Mutations in a minibinder for the CggR N-terminal DNA binding domain-containing protein

The target was the CggR N-terminal DNA binding domain-containing protein from Euryarchaeota.

Target sequence: MIEKVRSEIELMQRHIEVLRTVVAHQPIGIMKLSELLDLPFHRIRYSLRVLEQMGYIRASSSGAVATEQAQDLLANLNTELEAMEKLLESMKQE

Starting binder: GLSPEEIAEALELAAAAFAKELEEVDDEDGEEGESMLFFIEDLRQLARSYRAGEIDLTELISWFGSEEDLERFVAIAREWAREHGIADDDDD

The predicted pose of the binder on its target:
């Protein structure tokens, strides 16, 4: 249970990092993403697939571009993360 | 420029090289192995689709970012294949 959740958070961290890089450098492909993030191609490709399935990026003739949904996600991300922090705090034994 | 067959061949070489790397992973992290399998399948599907005319060069370029980056990927793929003993039988 806990290890699976930790792994999902680590993946989310990578997906967010990839998405922020797409926002900053779009249009961008896996070559430049791999170089900028120092991540192997398979991890970059996996994150792009997840982000595309969720509607946060789309393909263009010159690489990935971020959608309006991505901008909405990133604009609200701190609020959502703070809500998650409160849930985690409630699990701690004081 | 690179011919369509050279591009399709390089995609397949990259997939084959990455499949050899997957053999060396213990799969104790199931996600890492799964990500590697997806990438292998993506490369093979791209090669098949491109050879069949189902996608064009523009769709391939959208993966890599530019024609220059596609050419760089082809070079990397050929080196990976050579490093894994896949493409070193060309003297026949």
């Amino acid at each position: 249970m806990i290890e699976k959740v930790r792994s999902e958070i680590e993946l989310m961290q990578r997906h967010i990092e990839v998405l922020r890089t797409v926002v900053a450098h779009q249009p961008i492909g896996i070559m430049k993403l791999s170089e900028l993030l120092d991540l192997p191609f398979h991890r970059i490709r996996y994150s792009l697939r997840v982000l595309e399935q969720m509607g946060y990026i789309r393909a263009s003739s010159s690489g990935a571009v971020a959608t309006e949904q991505a901008q909405d996600l990133l604009a609200n991300l701190n609020t959502e993360l703070e809500a998650m922090e409160k849930l985690l705090e409630s699990m701690k034994q004081e | 420029g690179l011919s369509p067959e050279e591009i399709a061949e390089a995609l397949e070489l990259a997939a084959a090289a990455f499949a050899k790397e997957l053999e060396e992973v213990d799969d104790e992290d199931g996600e890492e192995g799964e990500s590697m399998l997806f990438f292998i399948e993506d490369l093979r599907q791209l090669a098949r689709s491109y050879r069949a005319g189902e996608i064009d060069l523009t769709e391939l370029i959208s993966w890599f970012g530019s024609e220059e980056d596609l050419e760089r990927f082809v070079a990397i793929a050929r080196e990976w294949a050579r490093e894994h003993g896949i493409a070193d039988d060309d003297d026949d």

All structures and binding outcomes here were predicted by computation, and none was measured.

The first candidate combined S35Q and I61N. Binder S35 had rested against target Y46, and I61 had grazed target S61. Predicted binding improved over the starting design, and this became the parent sequence. Q35 kept Y46 and gained a hydrogen bond to target R14, while N61 stayed peripheral. The longer polar side chain plausibly helped, though neither mutation was tested alone.

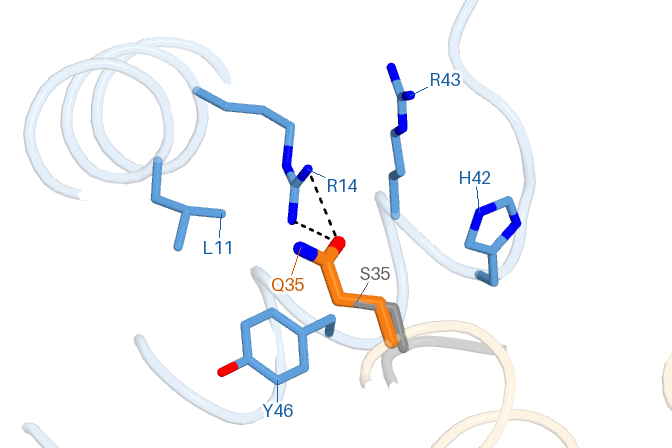
S35Q near target R14 and Y46, with the old side chain gray, the new one orange and target residues blue. Here and below, any dashes link polar atoms that lie close in one sampled model; the discussion ignores those that don't recur across predictions.

Next came A14M, at a position without steady target contact, and W80R, where the tryptophan had leaned on target F41. Predicted affinity rose, and both were carried forward. M14 now reached F41 while R80 only brushed it, so methionine may have taken over covering that ring. Binder F64 lost contact with target M31.

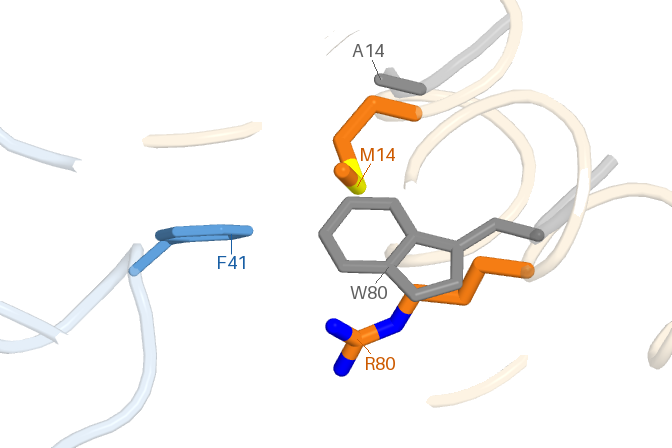
W80R and A14M beside target F41.

Q35I replaced the glutamine touching target R14 and Y46, and F73L the ring lying against target M31 and F41. This candidate was predicted to stick far worse than the parent sequence. I35 met target H42 and Y46 but lost the hydrogen bond, while L73 retained both neighbors. The lost bond or leucine's smaller surface could have contributed.

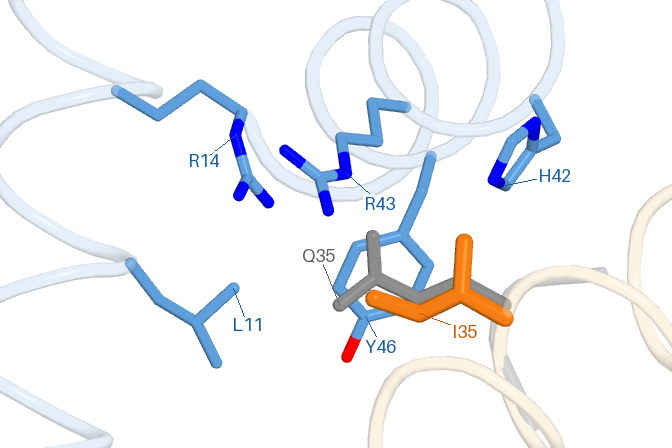
Q35I among target R14, H42 and Y46.

F73L was then combined with E32Y and M36Y. Binder E32 had formed a hydrogen bond to target H42 and a salt bridge to R43, and M36 had also touched H42. Modelled binding deteriorated sharply. Y32 merely lay against R43, Y36 kept H42, and L73 lost F41. Binder W63 also shifted off target I30, suggesting a disturbance across the interface.

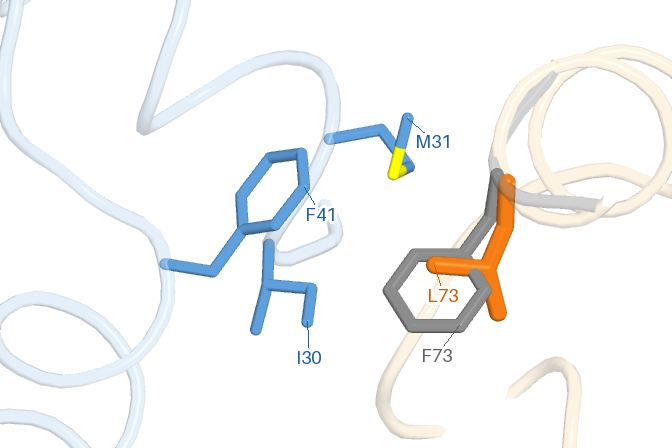
F73L near target I30, M31 and F41.

E31P and M36P altered binder helix 2 where it met target L11 and H42, and G65Y replaced a loop glycine skimming target G29 and S61 to G63. Expected affinity was much lower. Both prolines still touched the target and Y65 reached target P27 and S62, but binder E32 lost H42 and W63 lost I30. Proline lacks a backbone hydrogen-bond donor, so two may have distorted the helix.

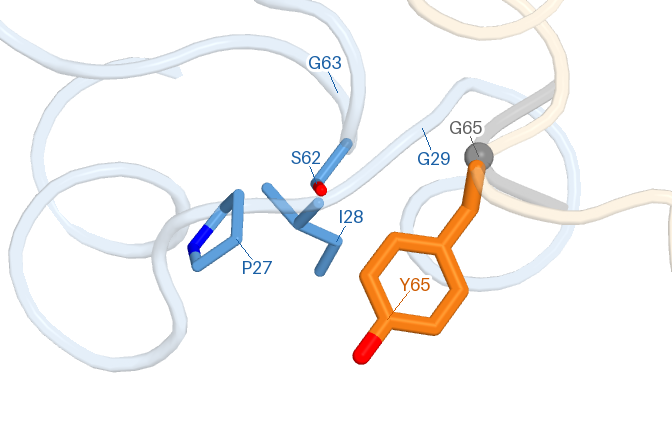
G65Y near target P27 and S62.

F64W, G65H and F73W enlarged the binder residues facing target I30, the G29 loop, and M31 and F41, respectively. The binder was predicted to hold less well than the parent sequence. Both tryptophans kept those partners, and H65 hydrogen-bonded to the target backbone at P27 and S62, but binder D69 lost its salt bridge to target K32. The added bulk may have displaced helix 4.

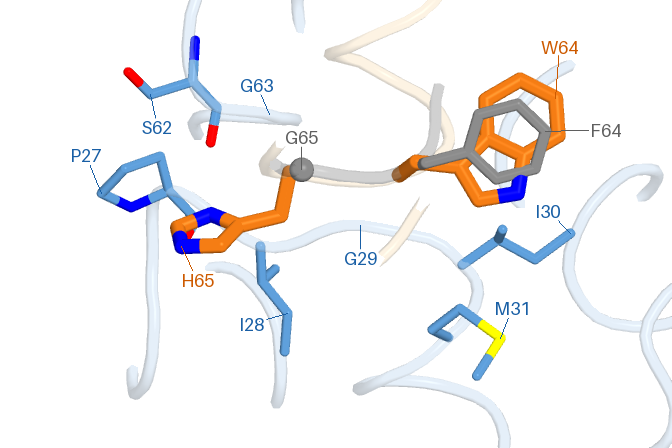
G65H and F64W near target P27, I30 and S62.

F18I changed a ring touching target H42, and D91A a tail residue with no steady contact. Predicted binding held about steady, so the parent sequence stayed. Neither new residue engaged the target, suggesting that the F18 contact was dispensable.

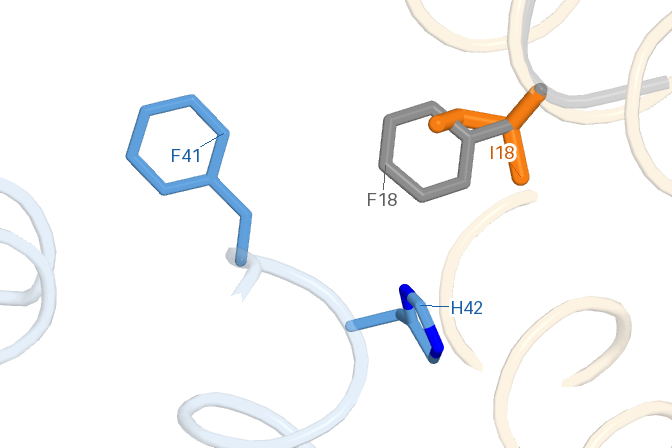
F18I near target F41 and H42.

Q35A shortened the residue contacting target R14 and Y46, and F38R replaced a ring now spanning target R45, Y46 and R49. Computed affinity was essentially unchanged, and neither was kept. A35 touched H42 and Y46, while R38 lay against R49 despite their like charges. Apparently neither the R14 hydrogen bond nor this ring was essential, which cast more suspicion on F73L in the earlier Q35I pairing.

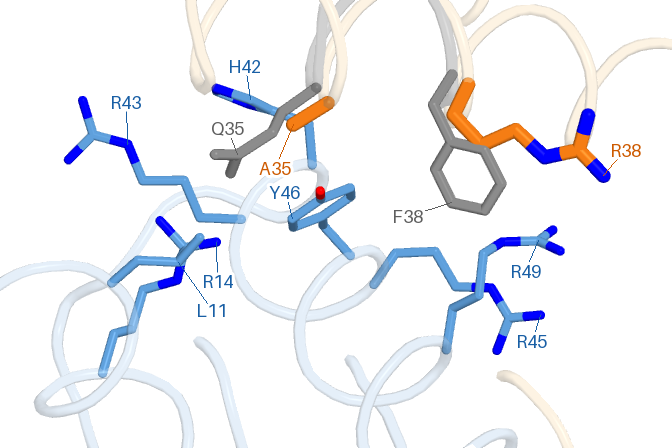
Q35A and F38R near target R14, Y46 and R49.

E32Y returned with N61K, replacing the acid bound to target H42 and R43 and an asparagine at the edge of the target's S61 loop. This binder was predicted to stick worse than the parent sequence. K61 remained just as peripheral, whereas Y32 touched R43 with neither salt bridge nor hydrogen bond. Losing the carboxylate was the likelier cause.

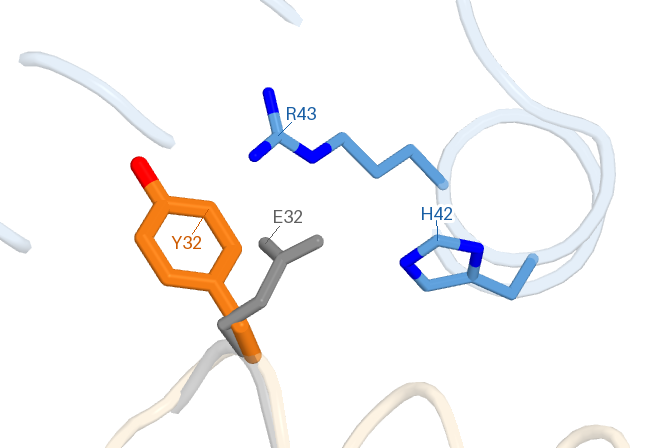
E32Y beside target H42 and R43.

E32D shortened that same acid, and F39K replaced the ring nestled among target F41, H42 and R45. Predicted binding deteriorated severely. The model could not place the binder reliably, leaving no contacts to interpret. A lysine would plausibly be unwelcome between aromatic rings and a positive arginine.

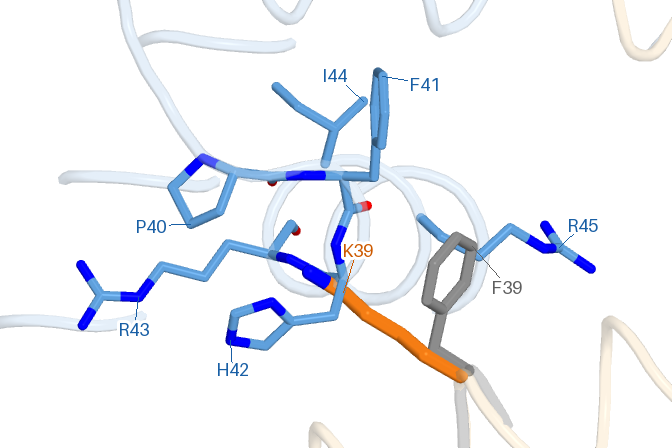
F39K near target F41, H42 and R45, with the variant overlaid on the earlier design's pose.

Another candidate joined E32D, at the H42 and R43 contact, with F38L and D89P. Binder F38 had touched target R45, Y46 and R49, while D89 had no steady partner. Predicted affinity was higher, and all three entered the parent sequence. D32 preserved the hydrogen bond and salt bridge, L38 touched only Y46, and P89 made no lasting contact. The contacts did not explain the gain, but aspartate's acceptance pointed to F39K as the previous candidate's problem.

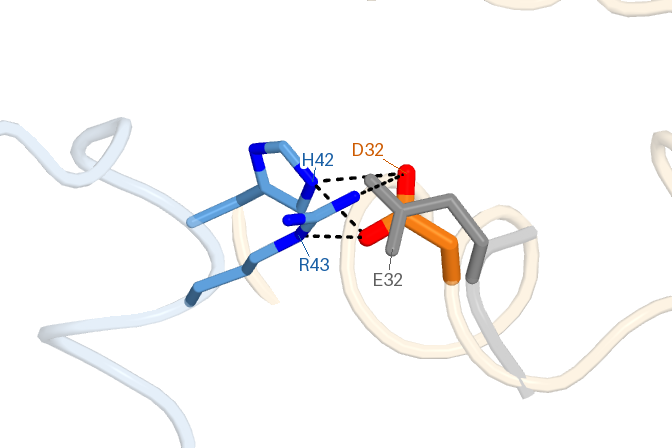
E32D beside target H42 and R43.

M36K, E59Y and S62T changed binder residues that had, respectively, touched target H42, made no steady contact, and skirted the target loop around S60. The candidate was predicted to stick about as well as the parent sequence and was not kept. K36 still met H42, Y59 stayed free, and T62 reached S60 while binder T58 lost target S61. These peripheral exchanges seemed to matter little.

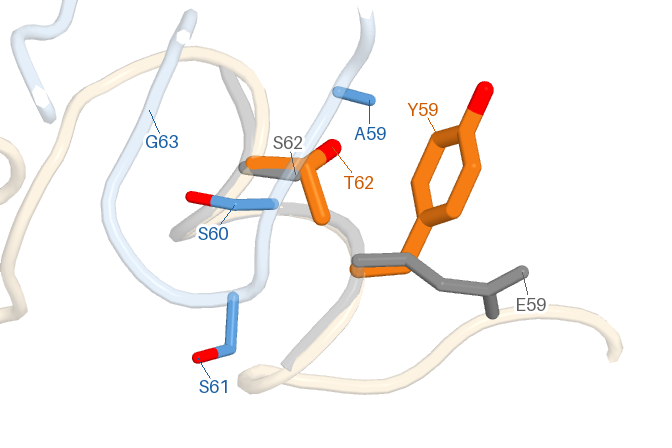
S62T and E59Y near target S60 and S61.

M14L and F64S replaced the binder residues resting on target F41 and I30. Modelled binding weakened. L14 only grazed F41, and S64 made faint contact around I30. Both hydrophobic sites probably lost cover, though their shares of the decline could not be separated.

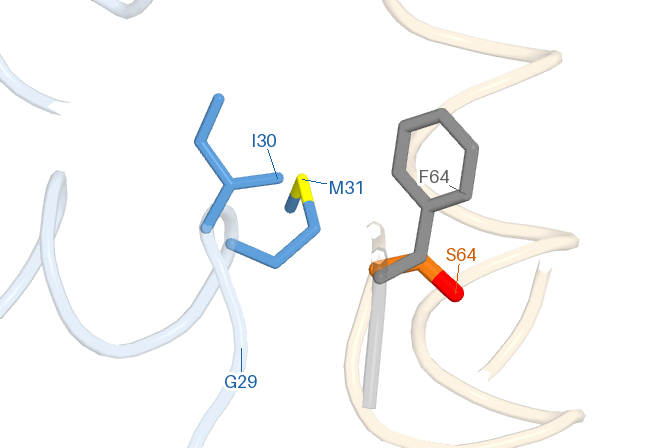
F64S near target G29, I30 and M31.

D32I and D42Q neutralized two binder acids, the first paired with target H42 and R43, the second with R45 and R49. Expected affinity fell. I32 and Q42 scarcely reached the arginines, and their salt bridges vanished. This basic surface appeared to favor negative partners.

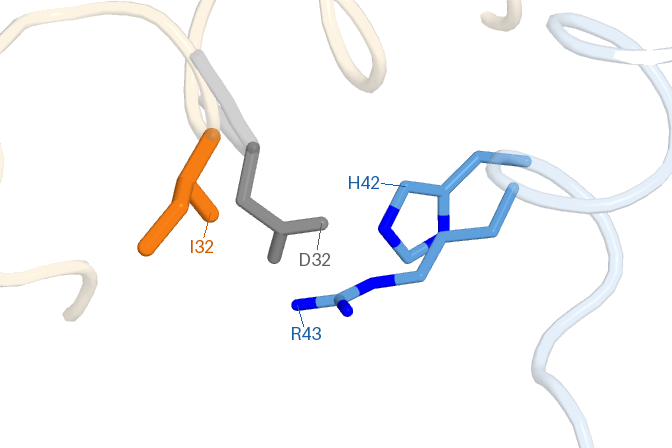
D32I beside target H42 and R43.

E31W, F39E and D69E came together. Binder E31 now sat near the like-charged target E8, F39 among F41, H42 and R45, and D69 against M31 with a salt bridge to K32. The binder was predicted to stick far worse than the parent sequence. W31 found no steady partner, E69 lost its bridge, and E39 touched only H42 and Y46. Binder M14 and D32 also lost F41 and H42, respectively. With either charge at position 39 accompanying a large drop, the ring itself was probably needed.

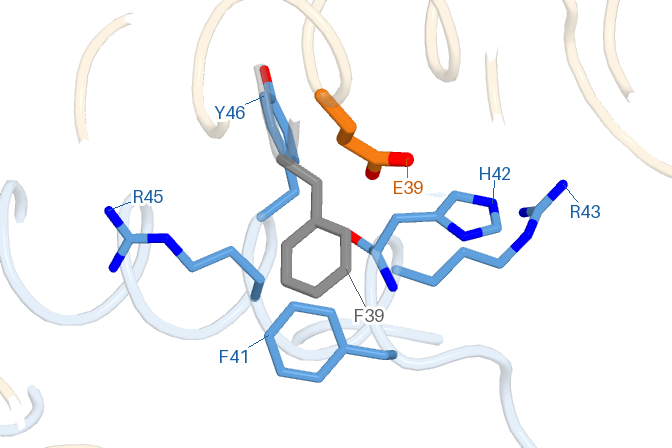
F39E among target F41, H42, R45 and Y46.

M36K reappeared with T58D, at binder positions touching target H42 and S61. Predicted binding stayed level, and the parent sequence remained. K36 again kept H42, while D58 loosened its contact with S61. Lysine's long aliphatic stem could presumably stand in for methionine.

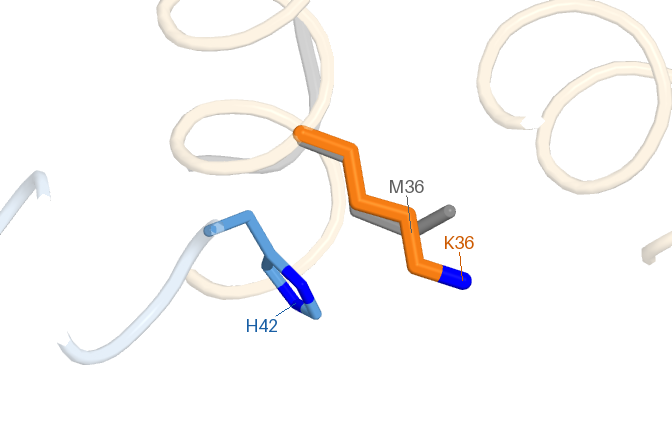
M36K beside target H42.

E31V, D32P and F73G removed the charge near target E8, the acid bound to H42 and R43, and the ring against M31 and F41. Computed affinity was far lower. V31 had no steady contact, P32 hardly reached R43, and G73 retained only a trace of M31. Binder M14 and F18 lost their contacts too. Two likely anchors had gone at once, and proline and glycine may also have destabilized their helices.

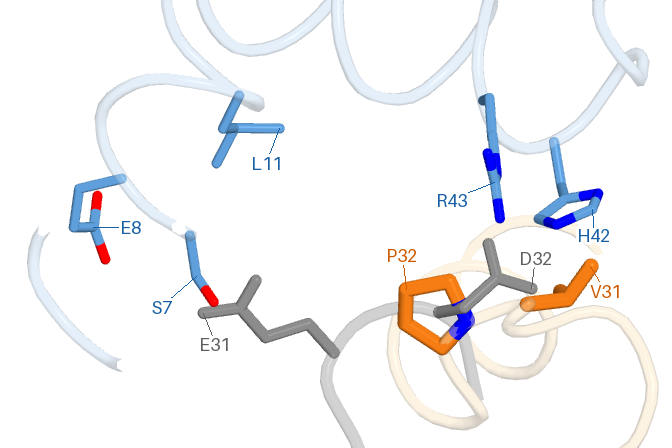
D32P and E31V near target E8, H42 and R43.

E31T and T58D changed the binder residues near target E8 and S61. This binder was predicted to hold about as well as the parent sequence and was not adopted. T31 made no steady contact and D58 only brushed S61. The like-charge pairing with E8 had apparently cost little.

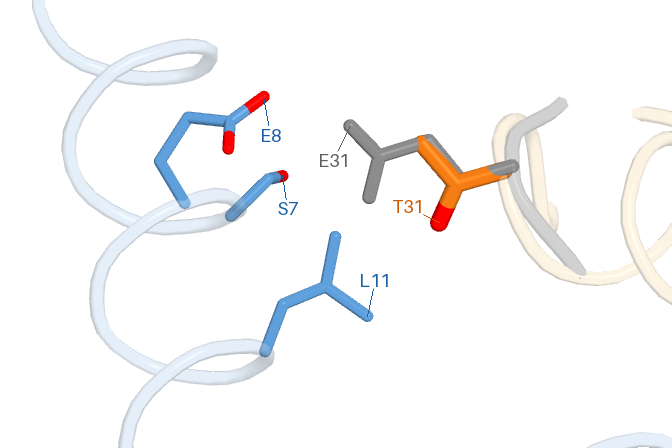
E31T near target S7, E8 and L11.

D42E, D69E and R72K all conserved charge. Binder D42 had bridged to target R45 and R49, while D69 and R72 had touched M31 and bridged to K32 and E35, respectively. Predicted binding held about steady, and none was kept. E42 preserved both bridges and lay more closely along the arginines, whereas E69 and K72 lost theirs. The helix 4 bridges seemed expendable, unless E42 compensated.

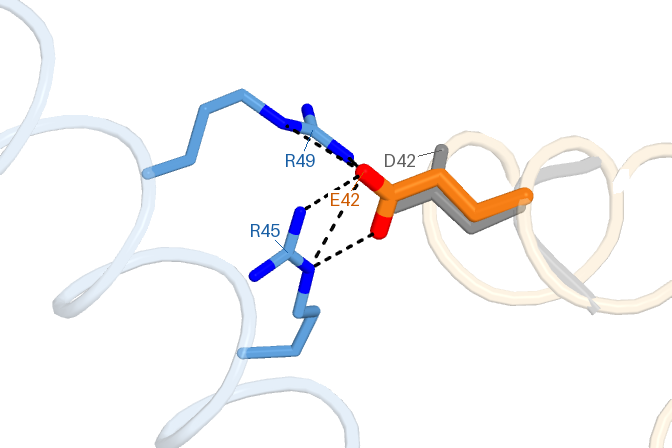
D42E beside target R45 and R49.

The best design carried A14M, E32D, S35Q, F38L, I61N, W80R and D89P. It was predicted to bind far better than the starting binder, with a confidently modelled interface.

Final binder: GLSPEEIAEALELMAAAFAKELEEVDDEDGEDGEQMLLFIEDLRQLARSYRAGEIDLTELNSWFGSEEDLERFVAIARERAREHGIADPDDD

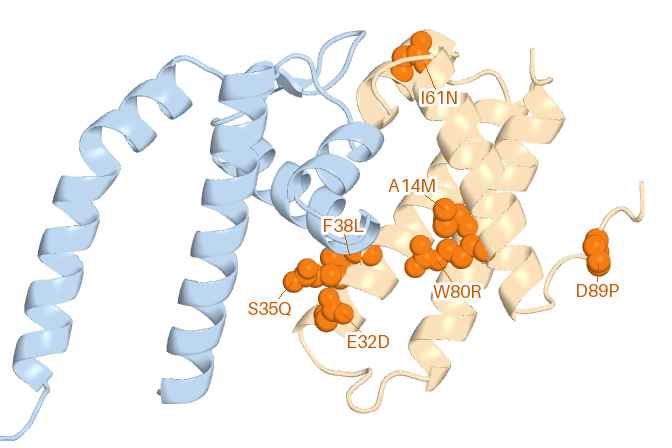
The final complex, with the target pale blue, the binder pale orange and side chains that differ from the start as orange spheres.

The predictions favored hydrophobic cover for target F41, M31 and I30, with acids facing the nearby arginines, although every inference came from combined mutations. Phenylalanine was preferred at binder positions 39 and 73, on target F41, and at 64, on I30, since every candidate replacing one was predicted to bind worse. M14 and I76 added cover on F41. W63, never mutated, touched I30 and hydrogen-bonded to its backbone.

The favored polar pattern was aspartate or glutamate at binder position 32, for target H42 and R43, and probably at 42, for R45 and R49. Glutamine at 35 reached R14, though alanine was tolerated. Positions 18, 31, 36, 38 and 58 accepted some substitutions. The predictions argued against a charge at 39, a neutral residue at 32, shrinking or enlarging the rings at 64 and 73, and proline in helix 2.